The target is a bacterial sigma factor.

Target sequence: MPTLETNRAIDAVWRIESARLIAGLTRMVHDVGLAEELAQDALVAALEQWPASGVPRNPGAWLMTVAKRRVIDLLRRKERLDQKV

Starting nanobody sequence: QVQLVESGGGLVQPGGSLRLSCAASGFTYSPIRTGWYRQAPGKQRELVARFDVLGIPEYADSVKGRFTISGDNAKNTVYLQMNSLKPEDTAVYYCNAVFLDVRGGIRVYDYWGQGTQVTVSS

All structures and outcomes described here are computed rather than measured, and come from assessing the interface of predicted complexes.

## Alanine at position 102

With alanine in place of Val102 in the binder's CDR3, predicted binding rises relative to the starting design. Valine lies against target Val29, Asp31 and Leu34. Alanine gives up that packing but keeps the backbone-to-backbone hydrogen bond to Val29. Nearby, binder Leu100 now meets target Val29 and binder Arg103 meets target Asp31, while binder Asp52 and Val108 lose packing against target Ile72 and Leu75, respectively. The smaller side chain may let the loop settle more comfortably. This mutant becomes the working design.

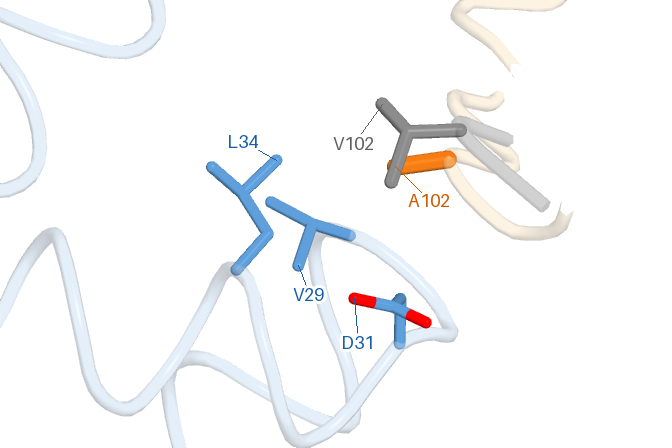
Alanine (orange) in place of binder Val102 (gray), with target Val29, Asp31 and Leu34 in blue. Only one of the repeated predictions is pictured each time, with dashes for its possible hydrogen bonds; the text goes by what most predictions agree on, which may be fewer bonds.

## Lysine at position 98

The mutant with lysine in place of binder Val98 is predicted to be a much weaker binder than the working design. Neither residue makes a consistent contact with the target from this site at the base of CDR3, so the contacts do not explain the loss. The substitution is set aside.

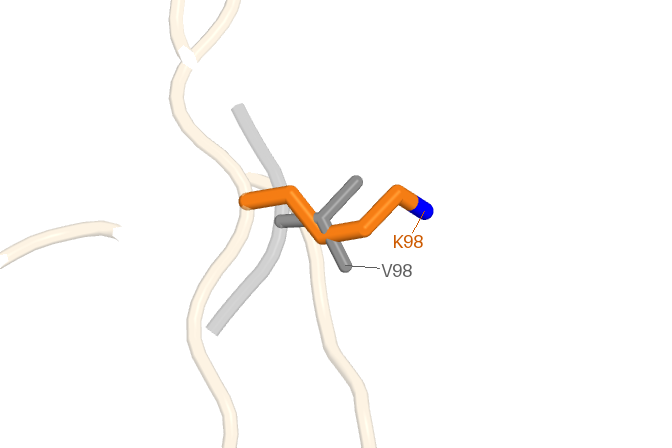
Lysine in place of binder Val98, with no target residue near enough to be drawn.

## Tyrosine at position 103

With tyrosine in place of Arg103 in CDR3, the binder's modelled grip is far looser than before. Arginine hydrogen-bonds to both the backbone and the side chain of target His30 and rests against His30 and Asp31, whereas tyrosine only grazes them. A rigid ring probably cannot reproduce the reach and multiple hydrogen-bond donors of arginine, which is retained.

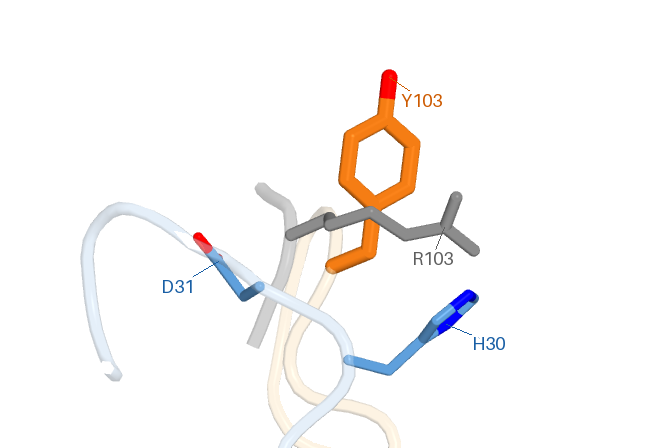
Tyrosine in place of binder Arg103, beside target His30 and Asp31.

## Serine at position 101

For serine in place of binder Asp101 in CDR3, the computed verdict on binding is neutral. Both side chains lie against target His30, suggesting that this contact does not require a negative charge. Elsewhere, some packing is gained along the target helix at Val71, Ile72 and Leu75, while binder Leu54 leaves target Ile72 and binder Arg103 leaves target Asp31. The working design keeps aspartate.

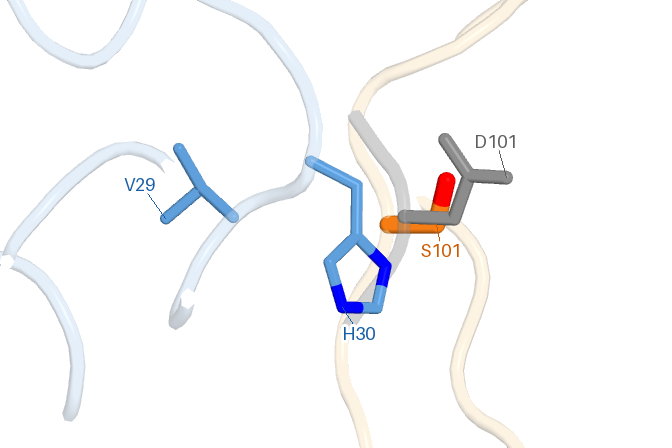
Serine in place of binder Asp101, beside target Val29 and His30.

## Glutamine at 101 and serine at 103

The predicted effect of glutamine in place of binder Asp101, together with serine in place of Arg103, is much weaker binding. Both original residues engage target His30, and the mutant cannot be placed reliably on the target. Losing arginine's hydrogen bonds is a plausible cause, but the two substitutions cannot be separated. Neither is kept.

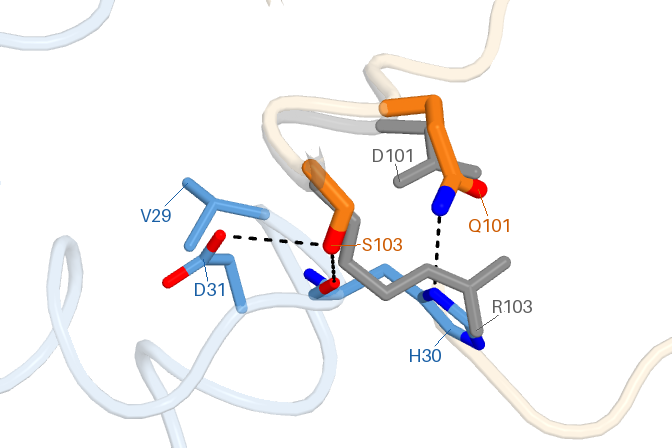
Glutamine and serine in place of binder Asp101 and Arg103, with target Val29, His30 and Asp31.

## Tryptophan at position 32

Tryptophan in place of binder Ile32 in CDR1 has a strongly negative predicted binding outlook. Isoleucine sits against the hydrophobic side chains of target Met28 and Leu75. With tryptophan, no dependable arrangement of the complex emerges. The indole is also hydrophobic, so its bulk is the more likely difficulty. Isoleucine stays.

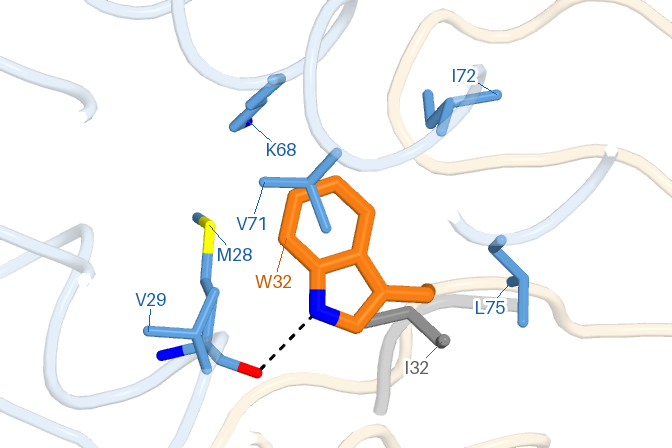
Tryptophan in place of binder Ile32, with target residues including Met28, Val71 and Leu75.

## Aspartate at 54 and phenylalanine at 101

With aspartate in place of Leu54 and phenylalanine in place of Asp101 on the binder, predicted binding falls far below that of the working design. Leu54, in CDR2, normally covers target Thr65, Lys68, Arg69 and Ile72, while binder Asp101 touches target His30. The mutant's position on the target is uncertain. Either the loss of nonpolar surface at 54 or the added bulk at 101 could be responsible, and both substitutions are dropped.

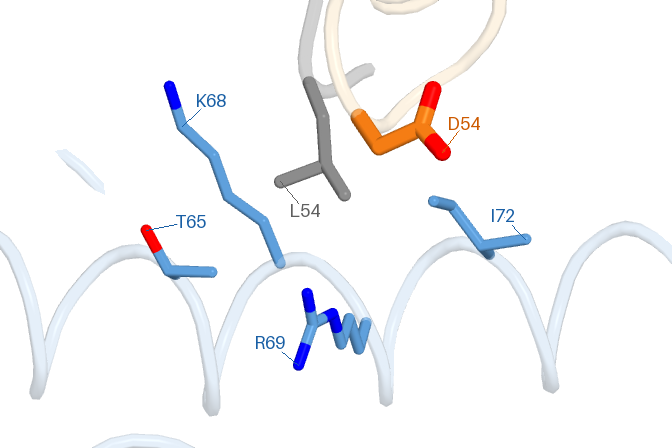
Aspartate in place of binder Leu54, overlaid on the earlier pose with target Thr65, Lys68, Arg69 and Ile72.

## Leucine at 29 and histidine at 33

The CDR1 mutant with leucine in place of Tyr29 and histidine in place of Arg33 is expected to be a weaker binder than the working design. Leucine preserves tyrosine's packing against target Arg27 and His30. Histidine touches target Leu75 but lacks arginine's salt bridge to target Glu79, and binder Ser30 gains a contact with target Met28. The lost charge pair may outweigh the new packing, although neither substitution is tested alone. The working design is unchanged.

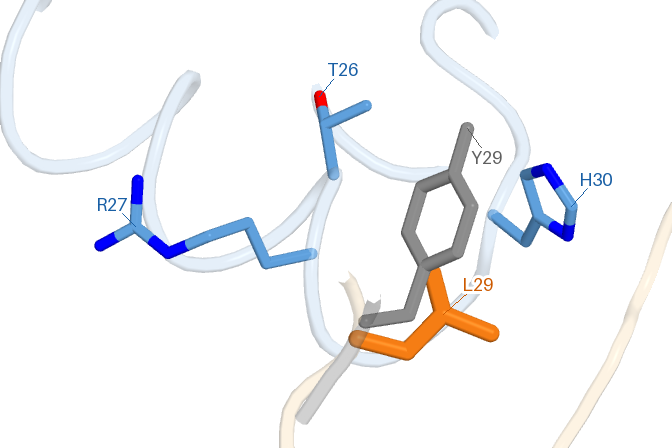
Leucine in place of binder Tyr29, beside target Thr26, Arg27 and His30.

## Phenylalanine at position 54

With phenylalanine in place of Leu54, the binder's predicted grip is much looser than before. Leucine fits against target Thr65, Lys68, Arg69 and Ile72, whereas the mutant has no well-defined bound position. Hydrophobicity alone seems insufficient on this helical surface, which may not accommodate a larger, flat ring. Leucine is retained.

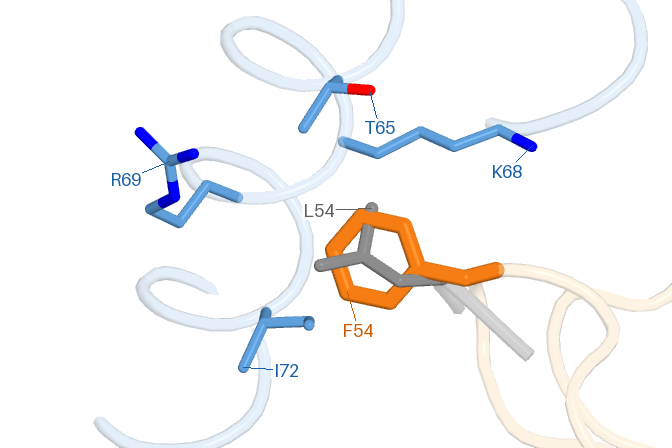
Phenylalanine in place of binder Leu54, with target Thr65, Lys68, Arg69 and Ile72.

## Threonine at position 32

For threonine in place of binder Ile32, the predicted binding verdict is neutral. Threonine keeps the contact with target Leu75 and loses the one with Met28. Binder Arg33 and Val98 now also reach Leu75, and binder Asp52 reaches target Ile72, which may compensate. A compact, branched side chain appears acceptable here even when it is partly polar, but the substitution is not carried forward.

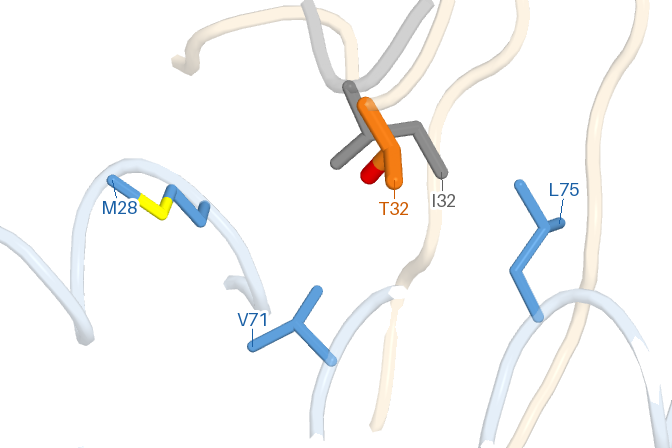
Threonine in place of binder Ile32, with target Met28, Val71 and Leu75.

## Tryptophan at position 102

The expected effect of tryptophan in place of binder Ala102 is that binding becomes far weaker. Alanine's backbone hydrogen-bonds to that of target Val29, and the mutant yields no trustworthy model of the complex. Since alanine also outperforms valine, this close backbone approach probably leaves little room for a side chain. Alanine stays.

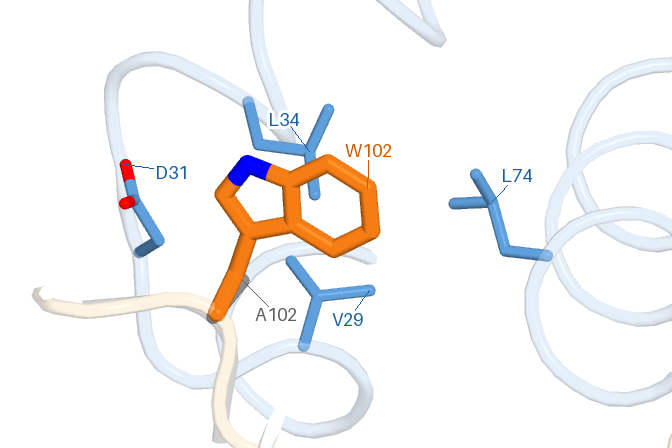
Tryptophan in place of binder Ala102, with target Val29, Asp31, Leu34 and Leu74.

## Aspartate at 54 and valine at 100

Aspartate in place of binder Leu54, combined with valine in place of Leu100, gives a strongly negative computed outlook for binding. In the working design, Leu54 lies on the target helix around Lys68, and Leu100 in CDR3 touches target Val29. The mutant's contacts cannot be assigned with confidence. Both mutants containing Asp54 fare poorly, which casts suspicion on it, but each carries a second substitution. Both leucines remain.

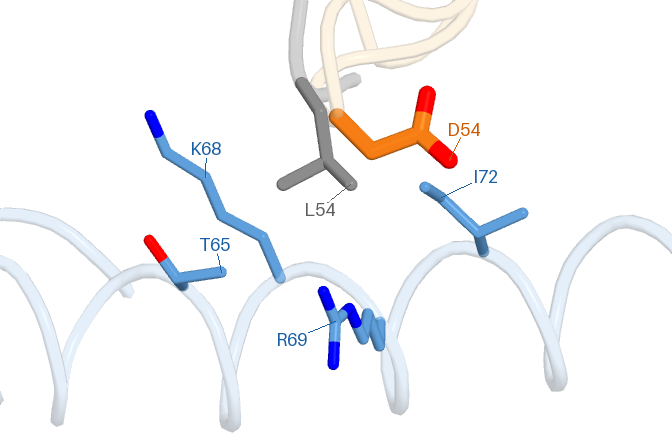
Aspartate in place of binder Leu54, with target Thr65, Lys68, Arg69 and Ile72.

## Tryptophan at position 53

With tryptophan in place of Val53 in the binder's CDR2, predicted binding is about level with the working design. Valine touches target Lys68 and Ile72, and tryptophan extends this to Met28, Val29, Val71 and Leu75. The binder shifts, and its Arg50 forms a salt bridge with target Glu79. However, binder Tyr29 leaves target Arg27 and His30, and binder Ser30 loses its backbone hydrogen bond to Arg27. The gains appear to be offset by these CDR1 losses, and tryptophan is not adopted.

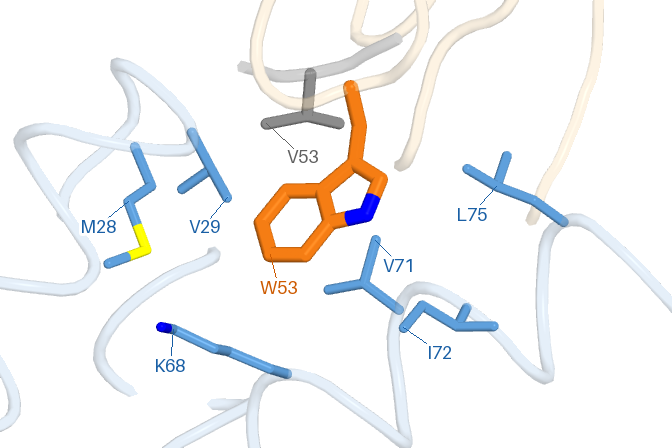
Tryptophan in place of binder Val53, with the old binder overlaid on the new pose near target Met28, Lys68, Ile72 and Leu75.

## Arginine at 101 and tryptophan at 108

The CDR3 mutant with arginine in place of Asp101 and tryptophan in place of Val108 is modelled as a far weaker binder. Aspartate rests on target His30, while valine only brushes target Leu75. Enlarging both leaves the complex without a reliable geometry, perhaps through crowding at either site. The pair is discarded.

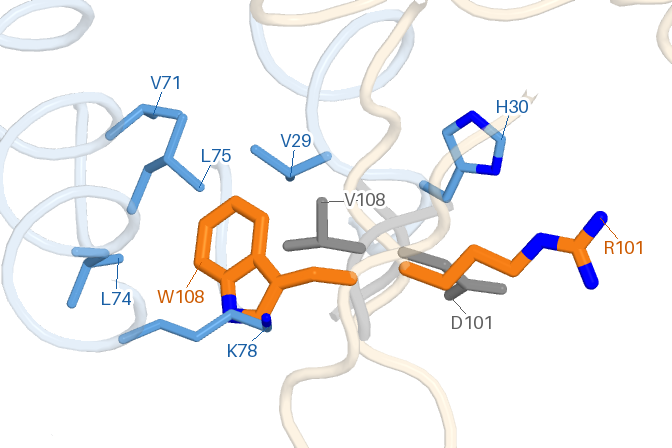
Arginine and tryptophan in place of binder Asp101 and Val108, with target residues including His30, Leu75 and Lys78.

## Phenylalanine at 33 and histidine at 54

With phenylalanine in place of Arg33 and histidine in place of Leu54, the binder's computed grip is far looser than before. Phenylalanine cannot form arginine's salt bridge to target Glu79, and histidine puts a polar ring where leucine meets the target helix around Lys68. Either could matter, but the mutant's placement is too uncertain to tell. Neither is kept.

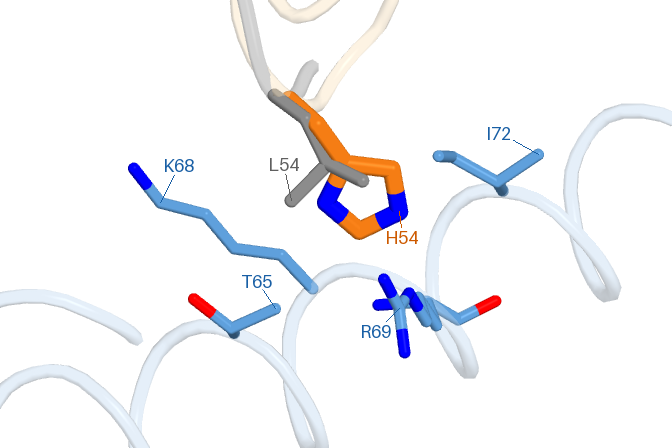
Histidine in place of binder Leu54, overlaid on the earlier pose with target Thr65, Lys68, Arg69 and Ile72.

## Histidine at position 101

For histidine in place of binder Asp101, the predicted binding verdict is strongly unfavorable. Aspartate lies against target His30, whereas the mutant finds no convincing bound arrangement. Because serine is tolerated, size seems to matter more than charge, which also fits the double mutants with glutamine, phenylalanine or arginine here. Aspartate remains.

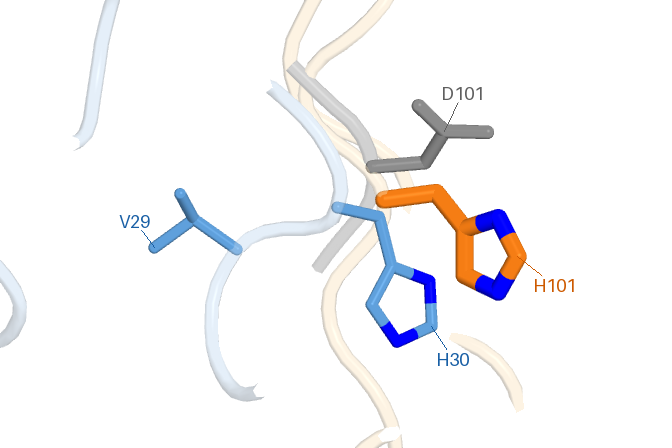
Histidine in place of binder Asp101, beside target Val29 and His30.

## Aspartate at position 30

The predicted effect of aspartate in place of binder Ser30 in CDR1 is stronger binding. Serine holds target Arg27 only through a hydrogen bond between their backbones. Aspartate keeps that bond and adds packing and a salt bridge with the same arginine. This charge pairing probably accounts for the gain, despite binder Val53 losing contact with target Lys68. Asp30 joins Ala102 in the working design.

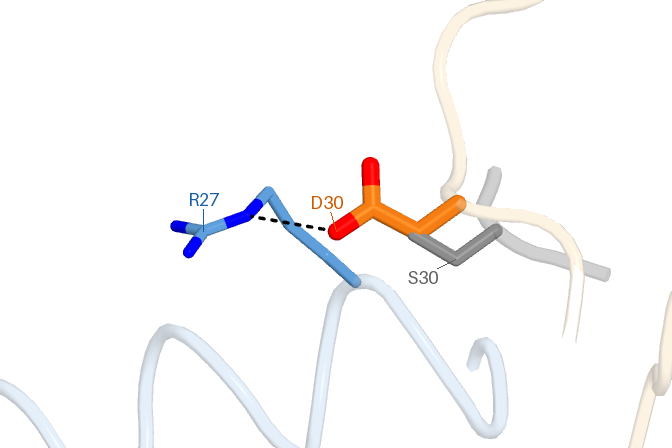
Aspartate in place of binder Ser30, beside target Arg27.

## Isoleucine at 53 and lysine at 98

Isoleucine in place of binder Val53, together with lysine in place of Val98, has a positive predicted binding outlook. Isoleucine retains valine's contacts with target Val71 and Ile72 and adds packing and a backbone hydrogen bond to Lys68. Lysine reaches target Leu75, where Val98 makes no steady contact. Binder Arg33 gains packing on Leu75 and a salt bridge to target Glu79, though it also nears the like charge of target Arg76. Binder Leu54 loses target Ile72.

Lys98 alone is strongly unfavorable in the earlier design, so its effect may depend on binder Ile53 or Asp30. Isoleucine is not tested alone, and the gain belongs to the pair. Both enter the working design.

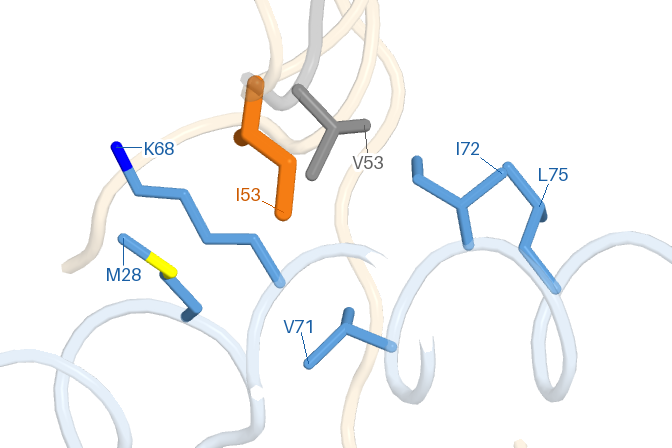
Isoleucine in place of binder Val53, with target Met28, Lys68, Val71, Ile72 and Leu75.

## Isoleucine at 54 and serine at 101

With isoleucine in place of Leu54 and serine in place of Asp101 on the binder, predicted binding falls relative to the working design. Isoleucine keeps the contact with target Lys68 but loses Thr65 and Arg69. Serine still touches target His30 but lacks the hydrogen bond that aspartate now makes, and binder Arg103 loses its own hydrogen bond to His30 and its packing on target Asp31. New contacts from binder Leu100, Ala102 and Val108 apparently do not compensate. Either substitution may contribute, and neither is retained.

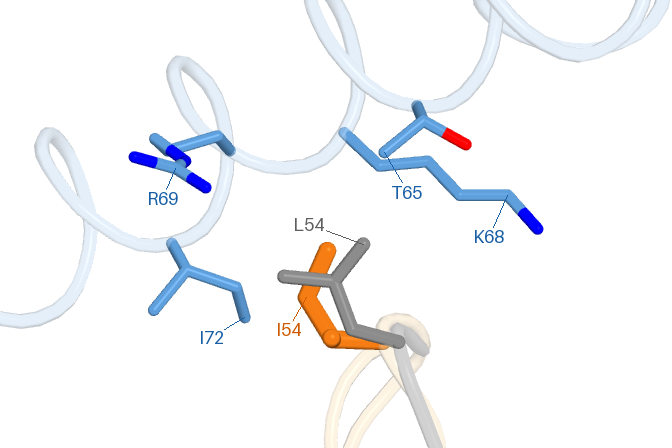
Isoleucine in place of binder Leu54, with target Thr65, Lys68, Arg69 and Ile72.

## The resulting design and the target's preferences

The best design carries Asp30, Ile53, Lys98 and Ala102. It is predicted to bind far better than the starting nanobody, and its interface is modelled with confidence.

Final sequence: QVQLVESGGGLVQPGGSLRLSCAASGFTYDPIRTGWYRQAPGKQRELVARFDILGIPEYADSVKGRFTISGDNAKNTVYLQMNSLKPEDTAVYYCNAKFLDARGGIRVYDYWGQGTQVTVSS

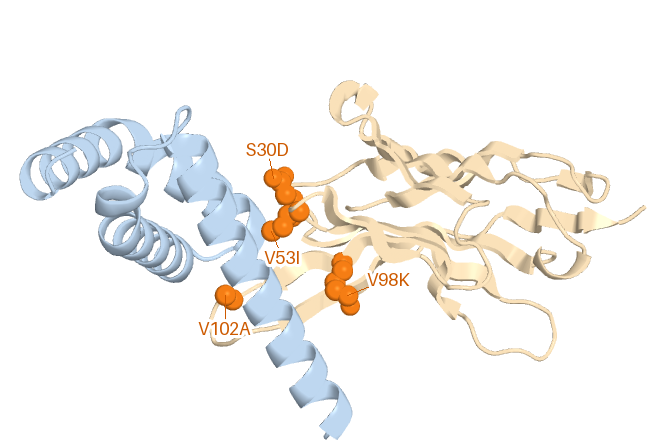
The final complex, with the target in pale blue, the binder in pale orange and the substituted side chains as orange spheres.

The predictions favor a binder that holds two regions of the target at once. Around target Arg27 to Asp31, they favor polar complementarity and a close backbone approach. Binder position 30 is best served by an acidic residue facing target Arg27, and position 102 by a small residue whose backbone pairs with target Val29. Binder Tyr29, Arg103 and a short polar side chain at 101 surround target His30.

Along the target helix from Thr65 to Glu79, the predictions favor medium-sized, mostly aliphatic side chains: leucine at binder position 54, a compact branched residue at 32, and isoleucine at 53 in combination with lysine at 98. Binder Arg33 supplies a positive charge for target Glu79, while binder Ile106 and Val108 rest on target Lys78.

The predictions disfavor bulky residues at binder positions 32, 101 and 102, and every tested mutant that replaces Leu54, Arg103 or Arg33, although the last is changed only in double mutants. Extra packing on the helix brings no predicted benefit when it comes at the cost of the CDR1 contacts with target Arg27 and His30.